Engineer: How does a small protein cover exposed hydrophobic side chains when arginines and other polar groups lie all around them? That is the problem at this site on a sulfate transporter/antisigma-factor antagonist STAS domain protein from Pirellulaceae.

The target sequence is: MSNLGSSPVNHSNQNHRDPSIEKGPCSNNGSEQTVTCSTQQLNSLKNARKLSQELVRWMRRQTESQEQSSQSVQTLKLDLGGVDRLSSVGVNELIEINRKARKMGVKLILTEVGEAVQEVFAVTRLERMFHVVNTSPS

The starting minibinder is: NEKEEAKAFIKEFQEKIDSFSDSEKDYEDLLRFLRSHQKEFNFYVEDGKLYIYDDDDELIRVIEL

Structure prediction before any mutation:
């Protein structure tokens, strides 16, 4: 028997119907990339490894481009707005991503860091390691 | 025992960050430390408390911070 009380999937495709409107700040000439993370992506060993591998591939591509174009620094923004819980698994992966960005000359910025993640950072003092920029207006 | 180990884990974590110099060696030491404790100290933080779970998501300890 199917669960008829399940929440139906809402087709929110109307957001894709505004392609004629300029997309705000995403046109940064390829020097900056934003990647959105979810709680499950960071707190599952399997998913966190896949995310890290994808980010490393992007960073390697930027290193190759930097060599050809003489661009100095590329920026990777991790949007943590969808992360409402951070376990030690997720902590390990953020540190690993930060390490690899540092090795590859990519500036890592964490954005939209919510209260739960900030609390983990405060307990571990990880805010001293990460560059955190919350763009939410007060 | 597990109480003292959890407190020691967090204190050691803080000490590693406090002395962190952004060197590759410091990253390796920190990541090795975390991975070696991951099975015993799967944790998260809420409301100024450290919650520690085992591999079966059973709460082992709550530590006031």
């Amino acid at each position: 028997m199917s669960n008829l009380g399940s929440s139906p999937v809402n087709h929110s495709n109307q957001n894709h119907r505004d392609p004629s409107i300029e997309k705000g700040p995403c046109s940064n000439n390829g020097s900056e990339q934003t990647v959105t993370c979810s709680t499950q992506q960071l707190n599952s060993l399997k998913n966190a490894r896949k995310l890290s591998q994808e980010l490393v591939r992007w960073m390697r591509r930027q290193t190759e481009s930097q060599e050809q174009s003489s661009q100095s620094v590329q920026t990777l923004k991790l949007d943590l707005g969808g992360v409402d819980r951070l376990s030690s698994v997720g902590v390990n992966e953020l540190i690993e991503i930060n390490r690899k960005a540092r090795k590859m000359g990519v500036k890592l910025i964490l954005t939209e860091v919510g209260e739960a993640v900030q609390e983990v950072f405060a307990v571990t003092r990880l805010e001293r390691m990460f560059h955190v920029v919350n763009t939410s207006p007060s | 025992n597990e109480k003292e180990e959890a407190k020691a884990f967090i204190k050691e974590f803080q000490e590693k960050i406090d002395s962190f110099s952004d060197s590759e060696k410091d990253y390796e030491d920190l990541l090795r430390f975390l991975r070696s404790h991951q099975k015993e100290f799967n944790f998260y933080v809420e409301d100024g408390k450290l919650y520690i779970y085992d591999d079966d998501d059973e709460l082992i300890r709550v530590i006031e911070l």

Analyst: Every structure and every change in binding here is computed, not measured. The binder has 65 residues, so any higher number belongs to the target. At the start, its first helix lies against target residues V123 to R128, its second against I95 and its neighbors, and its first strand beside S88. This is our initial working design.

Engineer: The first step changes F to Y at position 20, R to S at 35 and V to A at 45. What happens?

Analyst: The variant is a far poorer predicted binder. Y20 still touches target M129, but S35 loses a faint contact and A45, on the first strand, no longer reaches V123. That strand also loses its hydrogen bonds to S88. No single mutation can be blamed.

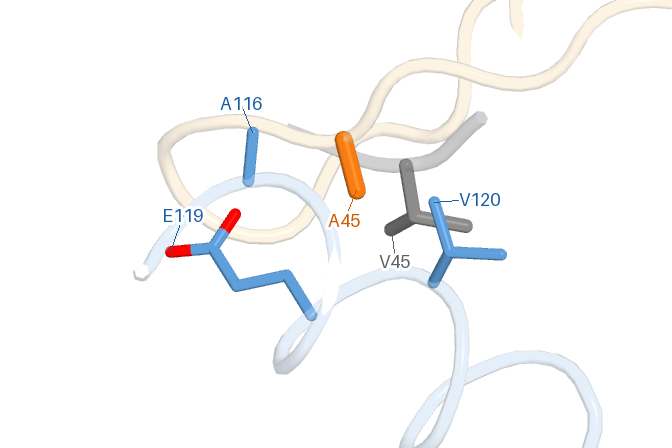
V to A at position 45, old side chain gray and new orange, with target A116, E119 and V120 in blue. In every panel, a dashed line is a polar contact in that particular model; the text goes by what most predictions agree on, which may be fewer bonds.

Engineer: What about D to E at position 22 and N to G at 42?

Analyst: That is computed to be unfavorable. Loop residue E22 adds a salt bridge to target R102, while G42 gives up a hydrogen bond to S88. Glycine may also loosen the strand.

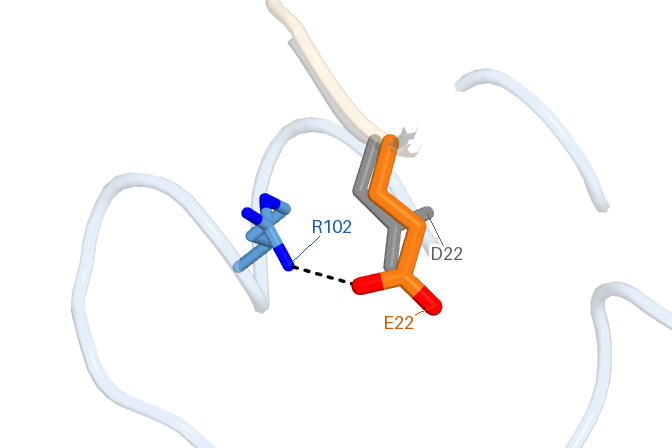
D to E at position 22, with target R102.

Engineer: And Q to L at position 14, I to K at 17 and Y to E at 27?

Analyst: Binding is much less likely, by the model, which finds no reliable placement. In the working design, Q14 hydrogen-bonds to the target's V123 backbone, I17 rests on R125, L126 and R128, and Y27 spans a patch including I95 and M129. Putting charges into those packed positions is plausibly costly.

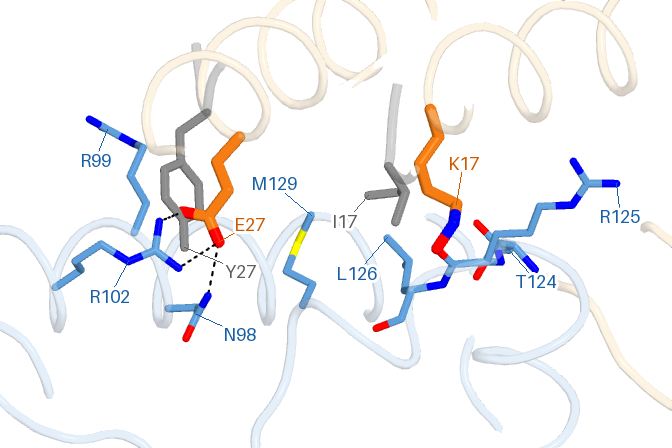
Y to E at position 27 and I to K at 17, with target N98, R99, R102, R125, L126 and M129.

Engineer: How do Q to T at position 14, Q to P at 38 and N to E at 42 fare?

Analyst: They give a poorer predicted binder. E42 forms a salt bridge with target R85, but the shorter T14 loses the bond to V123, and F43 loses its bonds to S88. P38, in a loop, makes no lasting contact.

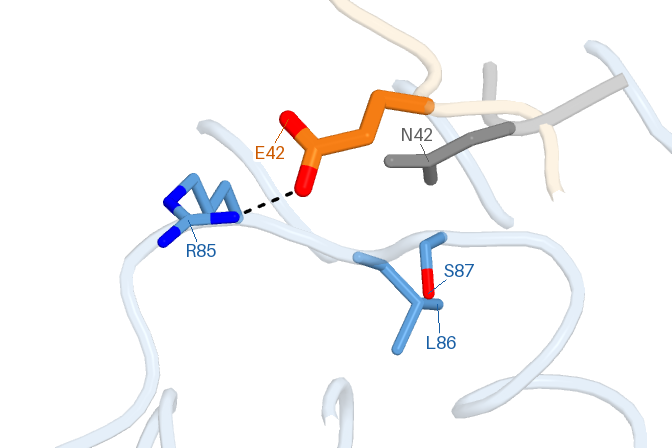
N to E at position 42, old binder laid onto the new pose, with target R85, L86 and S87.

Engineer: Take L to N at position 30, F to S at 41 and F to N at 43.

Analyst: This is computed to be strongly unfavorable, and the complex becomes uncertain. L30 ordinarily touches target I95, while both phenylalanines bond to S88 through their backbones. Their hydrophobic side chains may support the fold that presents those backbones.

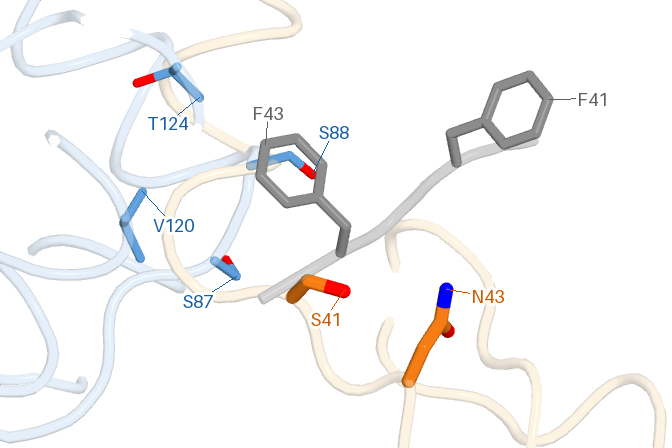
F to N at position 43 and F to S at 41, laid onto the earlier pose, with target S87, S88, V120 and T124.

Engineer: What of I to R at position 17, E to N at 24 and R to M at 35?

Analyst: The model makes this far less likely to bind, with no dependable arrangement to inspect. The mutations remove the acid that pairs with target R99 and put a positive charge near R125 and R128, so electrostatics may contribute.

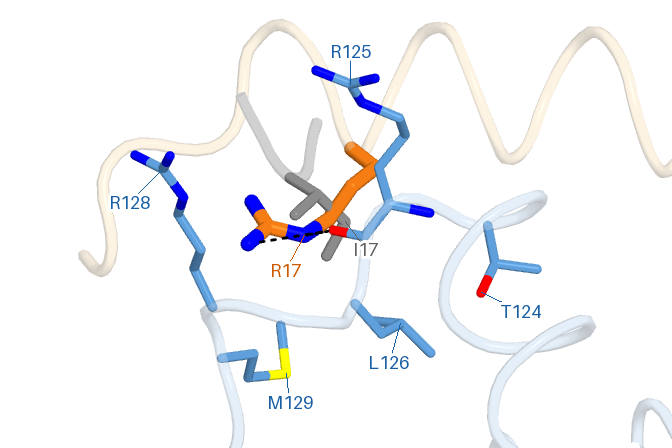
I to R at position 17, with target T124, R125, L126, R128 and M129.

Engineer: And D to W at position 18 with F to L at 43?

Analyst: It is a much poorer predicted binder, again without a trustworthy pose. Tryptophan cannot replace D18's salt bridges to target R125 and R128, though losing the ring beside S88 could matter too.

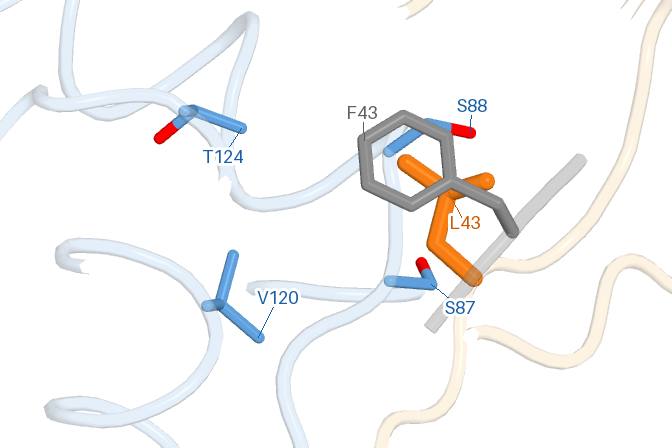
F to L at position 43, laid onto the earlier pose, with target S87, S88, V120 and T124.

Engineer: The next step has F to L at position 13, I to L at 17 and N to E at 42.

Analyst: The combination is computed to be very unfavorable. L13 keeps target T124 but loses V91 and L126, suggesting that leucine underfills this patch. L17 still meets R125 and L126, and E42 pairs with R85.

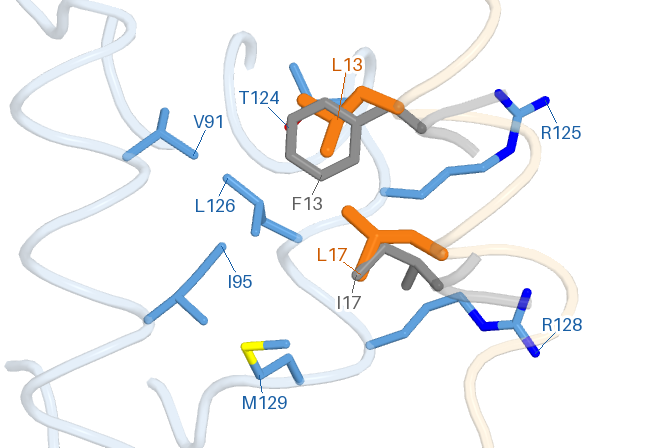
I to L at position 17 and F to L at 13, with target V91, I95, T124, R125 and L126.

Engineer: What follows from L to Y at position 31, F to D at 43 and V to H at 45?

Analyst: A poorer predicted binder, in a shifted pose. Y31, on the second helix, loses target I95, and neither D43 nor H45 holds a stable contact. Polar replacements seem ill suited to these strand positions.

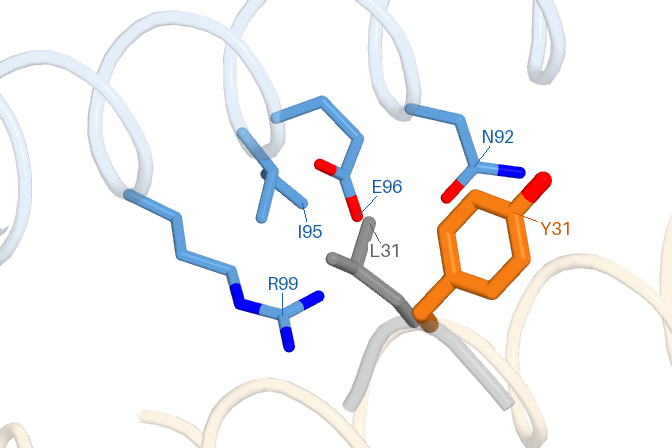
L to Y at position 31, with target N92, I95, E96 and R99.

Engineer: And F to L at position 20 with L to H at 31?

Analyst: By the model, it is less likely to bind. H31 gains hydrogen bonds to target N92 and E96, but L20 only grazes M129, and Y27 loses N98 and its packing against R102. The new bonds may not repay that loss. The starting sequence remains the working design.

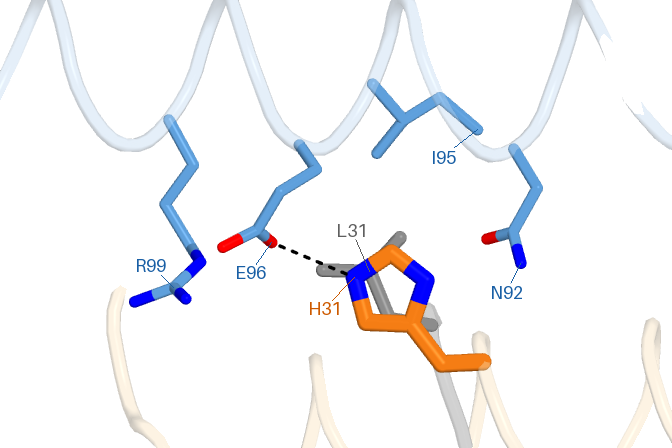
L to H at position 31, with target N92, I95, E96 and R99.

Engineer: How about F to W at position 13 and L to I at 34?

Analyst: This is a better predicted binder and becomes the working design. W13 rests on target V91 and T124, I34 only brushes the surface, and binder Y44 gains contact with L86. These modest differences do not clearly explain the gain.

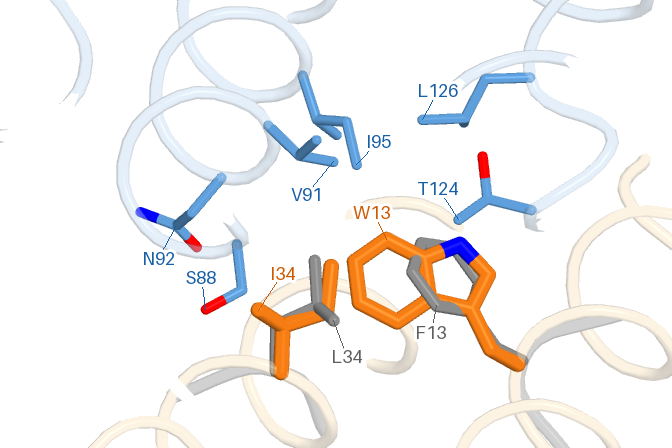
F to W at position 13 and L to I at 34, with target S88, V91, N92, I95, T124 and L126.

Engineer: From there, what about D to E at position 18, L to F at 31 and N to H at 42?

Analyst: They are computed to be strongly unfavorable and are dropped. E18 keeps the salt bridge to target R125 but not to R128, F31 trades N92 for R99, and H42 loses the bond to S88. Keeping a charge need not keep its geometry.

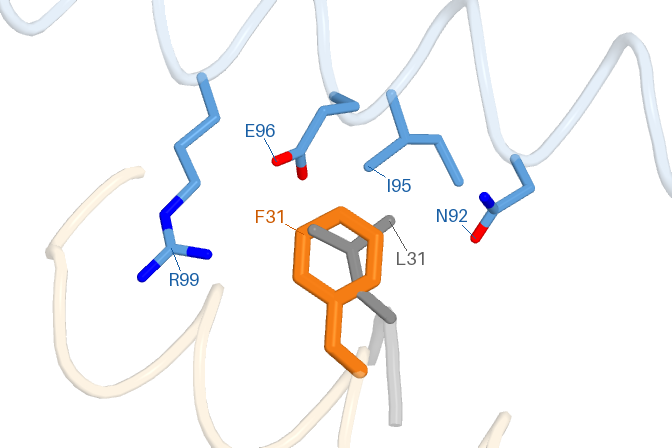
L to F at position 31, with target N92, I95, E96 and R99.

Engineer: And Q to F at position 14, N to M at 42 and Y to M at 53?

Analyst: That gives a poorer predicted binder. F14 and M42 touch the target, but their side chains cannot supply the former hydrogen bonds to V123 and S88. M53, on the second strand, loses R85.

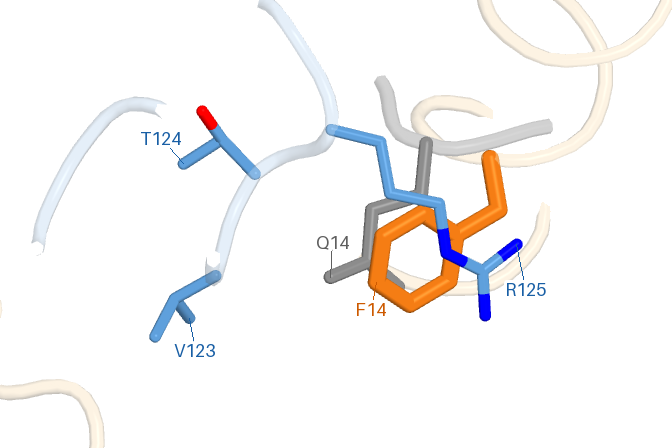
Q to F at position 14, with target V123, T124 and R125.

Engineer: What do E to I at position 40 and F to Y at 41 do?

Analyst: They make binding far less likely, by the model, so the working design stands. Both loop residues now bond to target S88 through their backbones, while N42 and F43 lose their bonds to it. That exchange alone does not explain so large a drop.

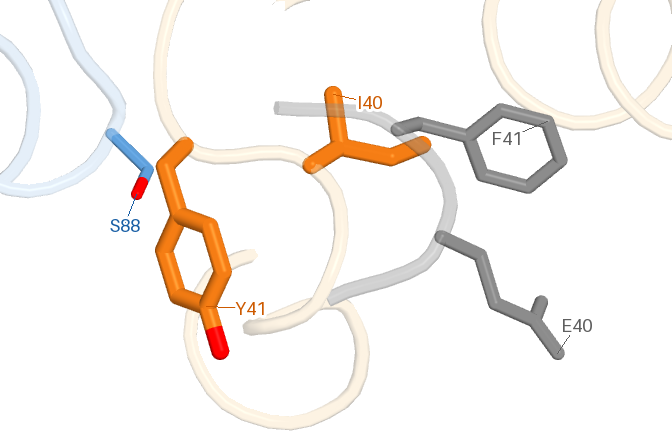
F to Y at position 41 and E to I at 40, old binder laid onto the new pose, with target S88.

Engineer: Consider W to F at position 13, F to Y at 41 and R to A at 61.

Analyst: This step is computed to be favorable, and all three mutations carry forward. F13 contacts target V91, I95, T124 and L126. Y41 pairs backbone to backbone with S88, F43 switches its pairing to L86, and N42 bonds to R85. Position 61, on the third strand, stays off the interface. Since Y41 also appears in the previous step, its effect may depend on its companions.

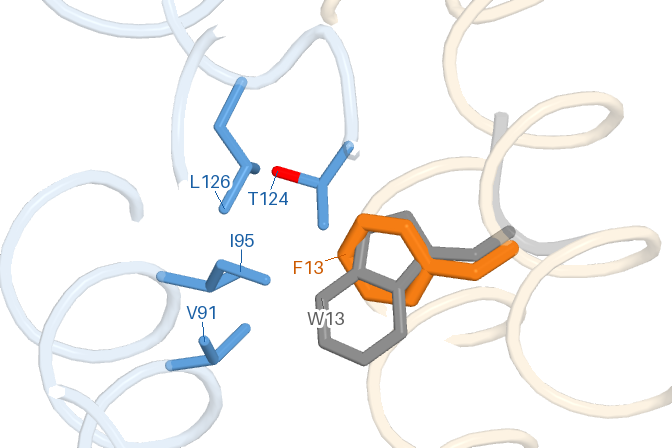
W to F at position 13, with target V91, I95, T124 and L126.

Engineer: And I to M at position 17, E to I at 40 and L to V at 65?

Analyst: The result is more likely to bind, by the model, and becomes the working design. M17 reaches target L126 and M129 as well as R125, perhaps because its flexible chain fits the patch, and Y27 also gains M129. I40 and V65 keep the contacts with V89 and V123. Methionine's share of the gain is not isolated.

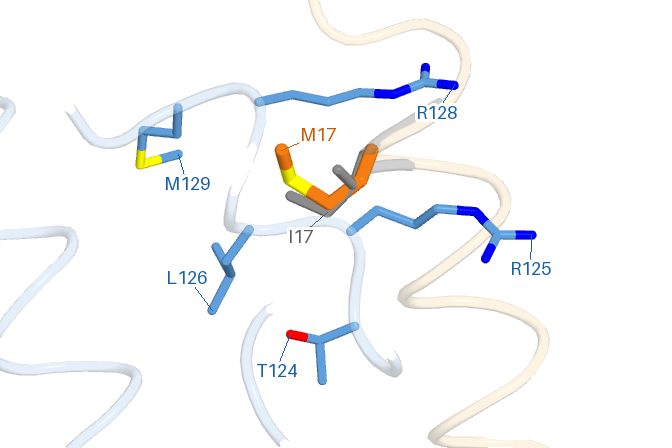
I to M at position 17, old binder laid onto the new pose, with target T124, R125, L126, R128 and M129.

Engineer: What about D to Y at position 18, E to A at 24 and D to E at 57?

Analyst: Predicted binding is essentially unchanged, and the working design stays. Y18 and A24 give up salt bridges to target R125, R128, R99 and K103, while loop position 57 remains out of contact. The contacts do not explain this tolerance, but those bridges appear dispensable here.

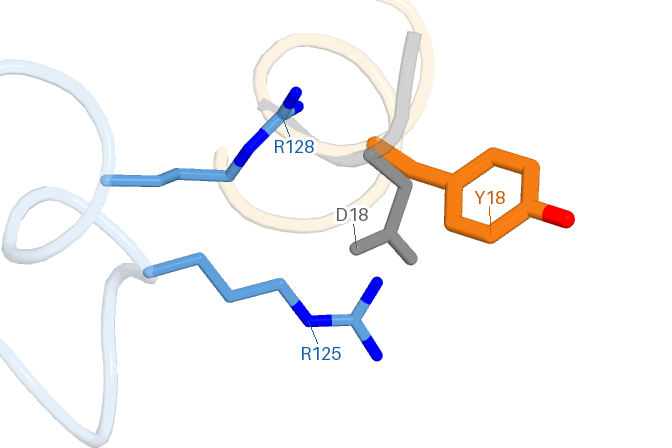
D to Y at position 18, with target R125 and R128.

Engineer: And M to F at position 17 with N to H at 42?

Analyst: The pair is computed to be unfavorable and is not kept. F17 touches the same target residues as methionine, while H42 exchanges the R85 hydrogen bond for contact with S87. Either the rigid phenyl ring or the missing bond could be responsible.

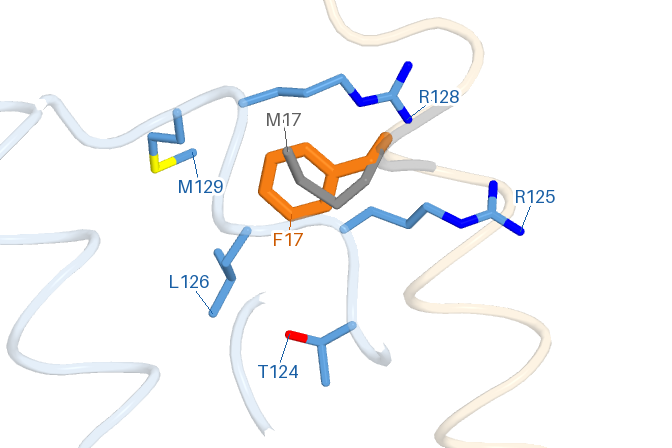
M to F at position 17, with target T124, R125, L126, R128 and M129.

Engineer: Which design comes out best overall?

Analyst: The one carrying M17, I34, I40, Y41, A61 and V65, a far better predicted binder than the start, with a confidently modelled interface.

Its sequence is: NEKEEAKAFIKEFQEKMDSFSDSEKDYEDLLRFIRSHQKIYNFYVEDGKLYIYDDDDELIAVIEV

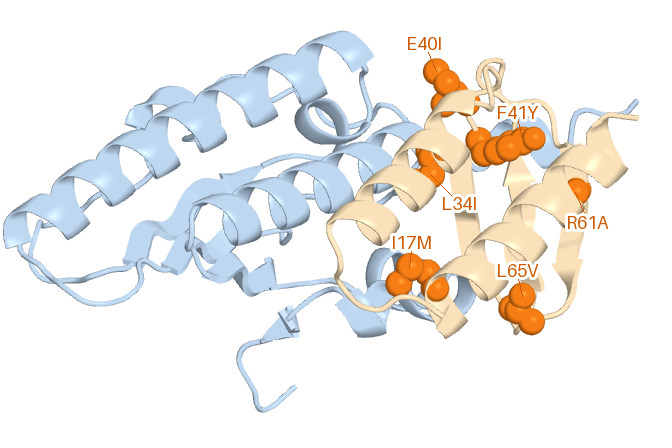
The final complex, target pale blue and binder pale orange, with side chains that differ from the start as orange spheres.

Engineer: So what does this target want from a binder?

Analyst: The predictions favor a hydrophobic center: an aromatic at binder position 13 against target V91, T124 and L126, a flexible nonpolar chain at 17 and F20 against M129, and Y27, L30 and L31 over I95. Beside it, they favor backbone pairing from 41 and 43 to target S88 and L86, with hydrophobic side chains at 43 and 45 near V120. The amides Q14 and N42 supply hydrogen bonds, and every variant replacing either fares worse, though always alongside other mutations. Acids at 18 and 24 complement the basic rim but seem optional. The predictions argue against positive charge at 17, polar replacements at 30, 43 and 45, and giving up packing to gain a salt bridge or hydrogen bond.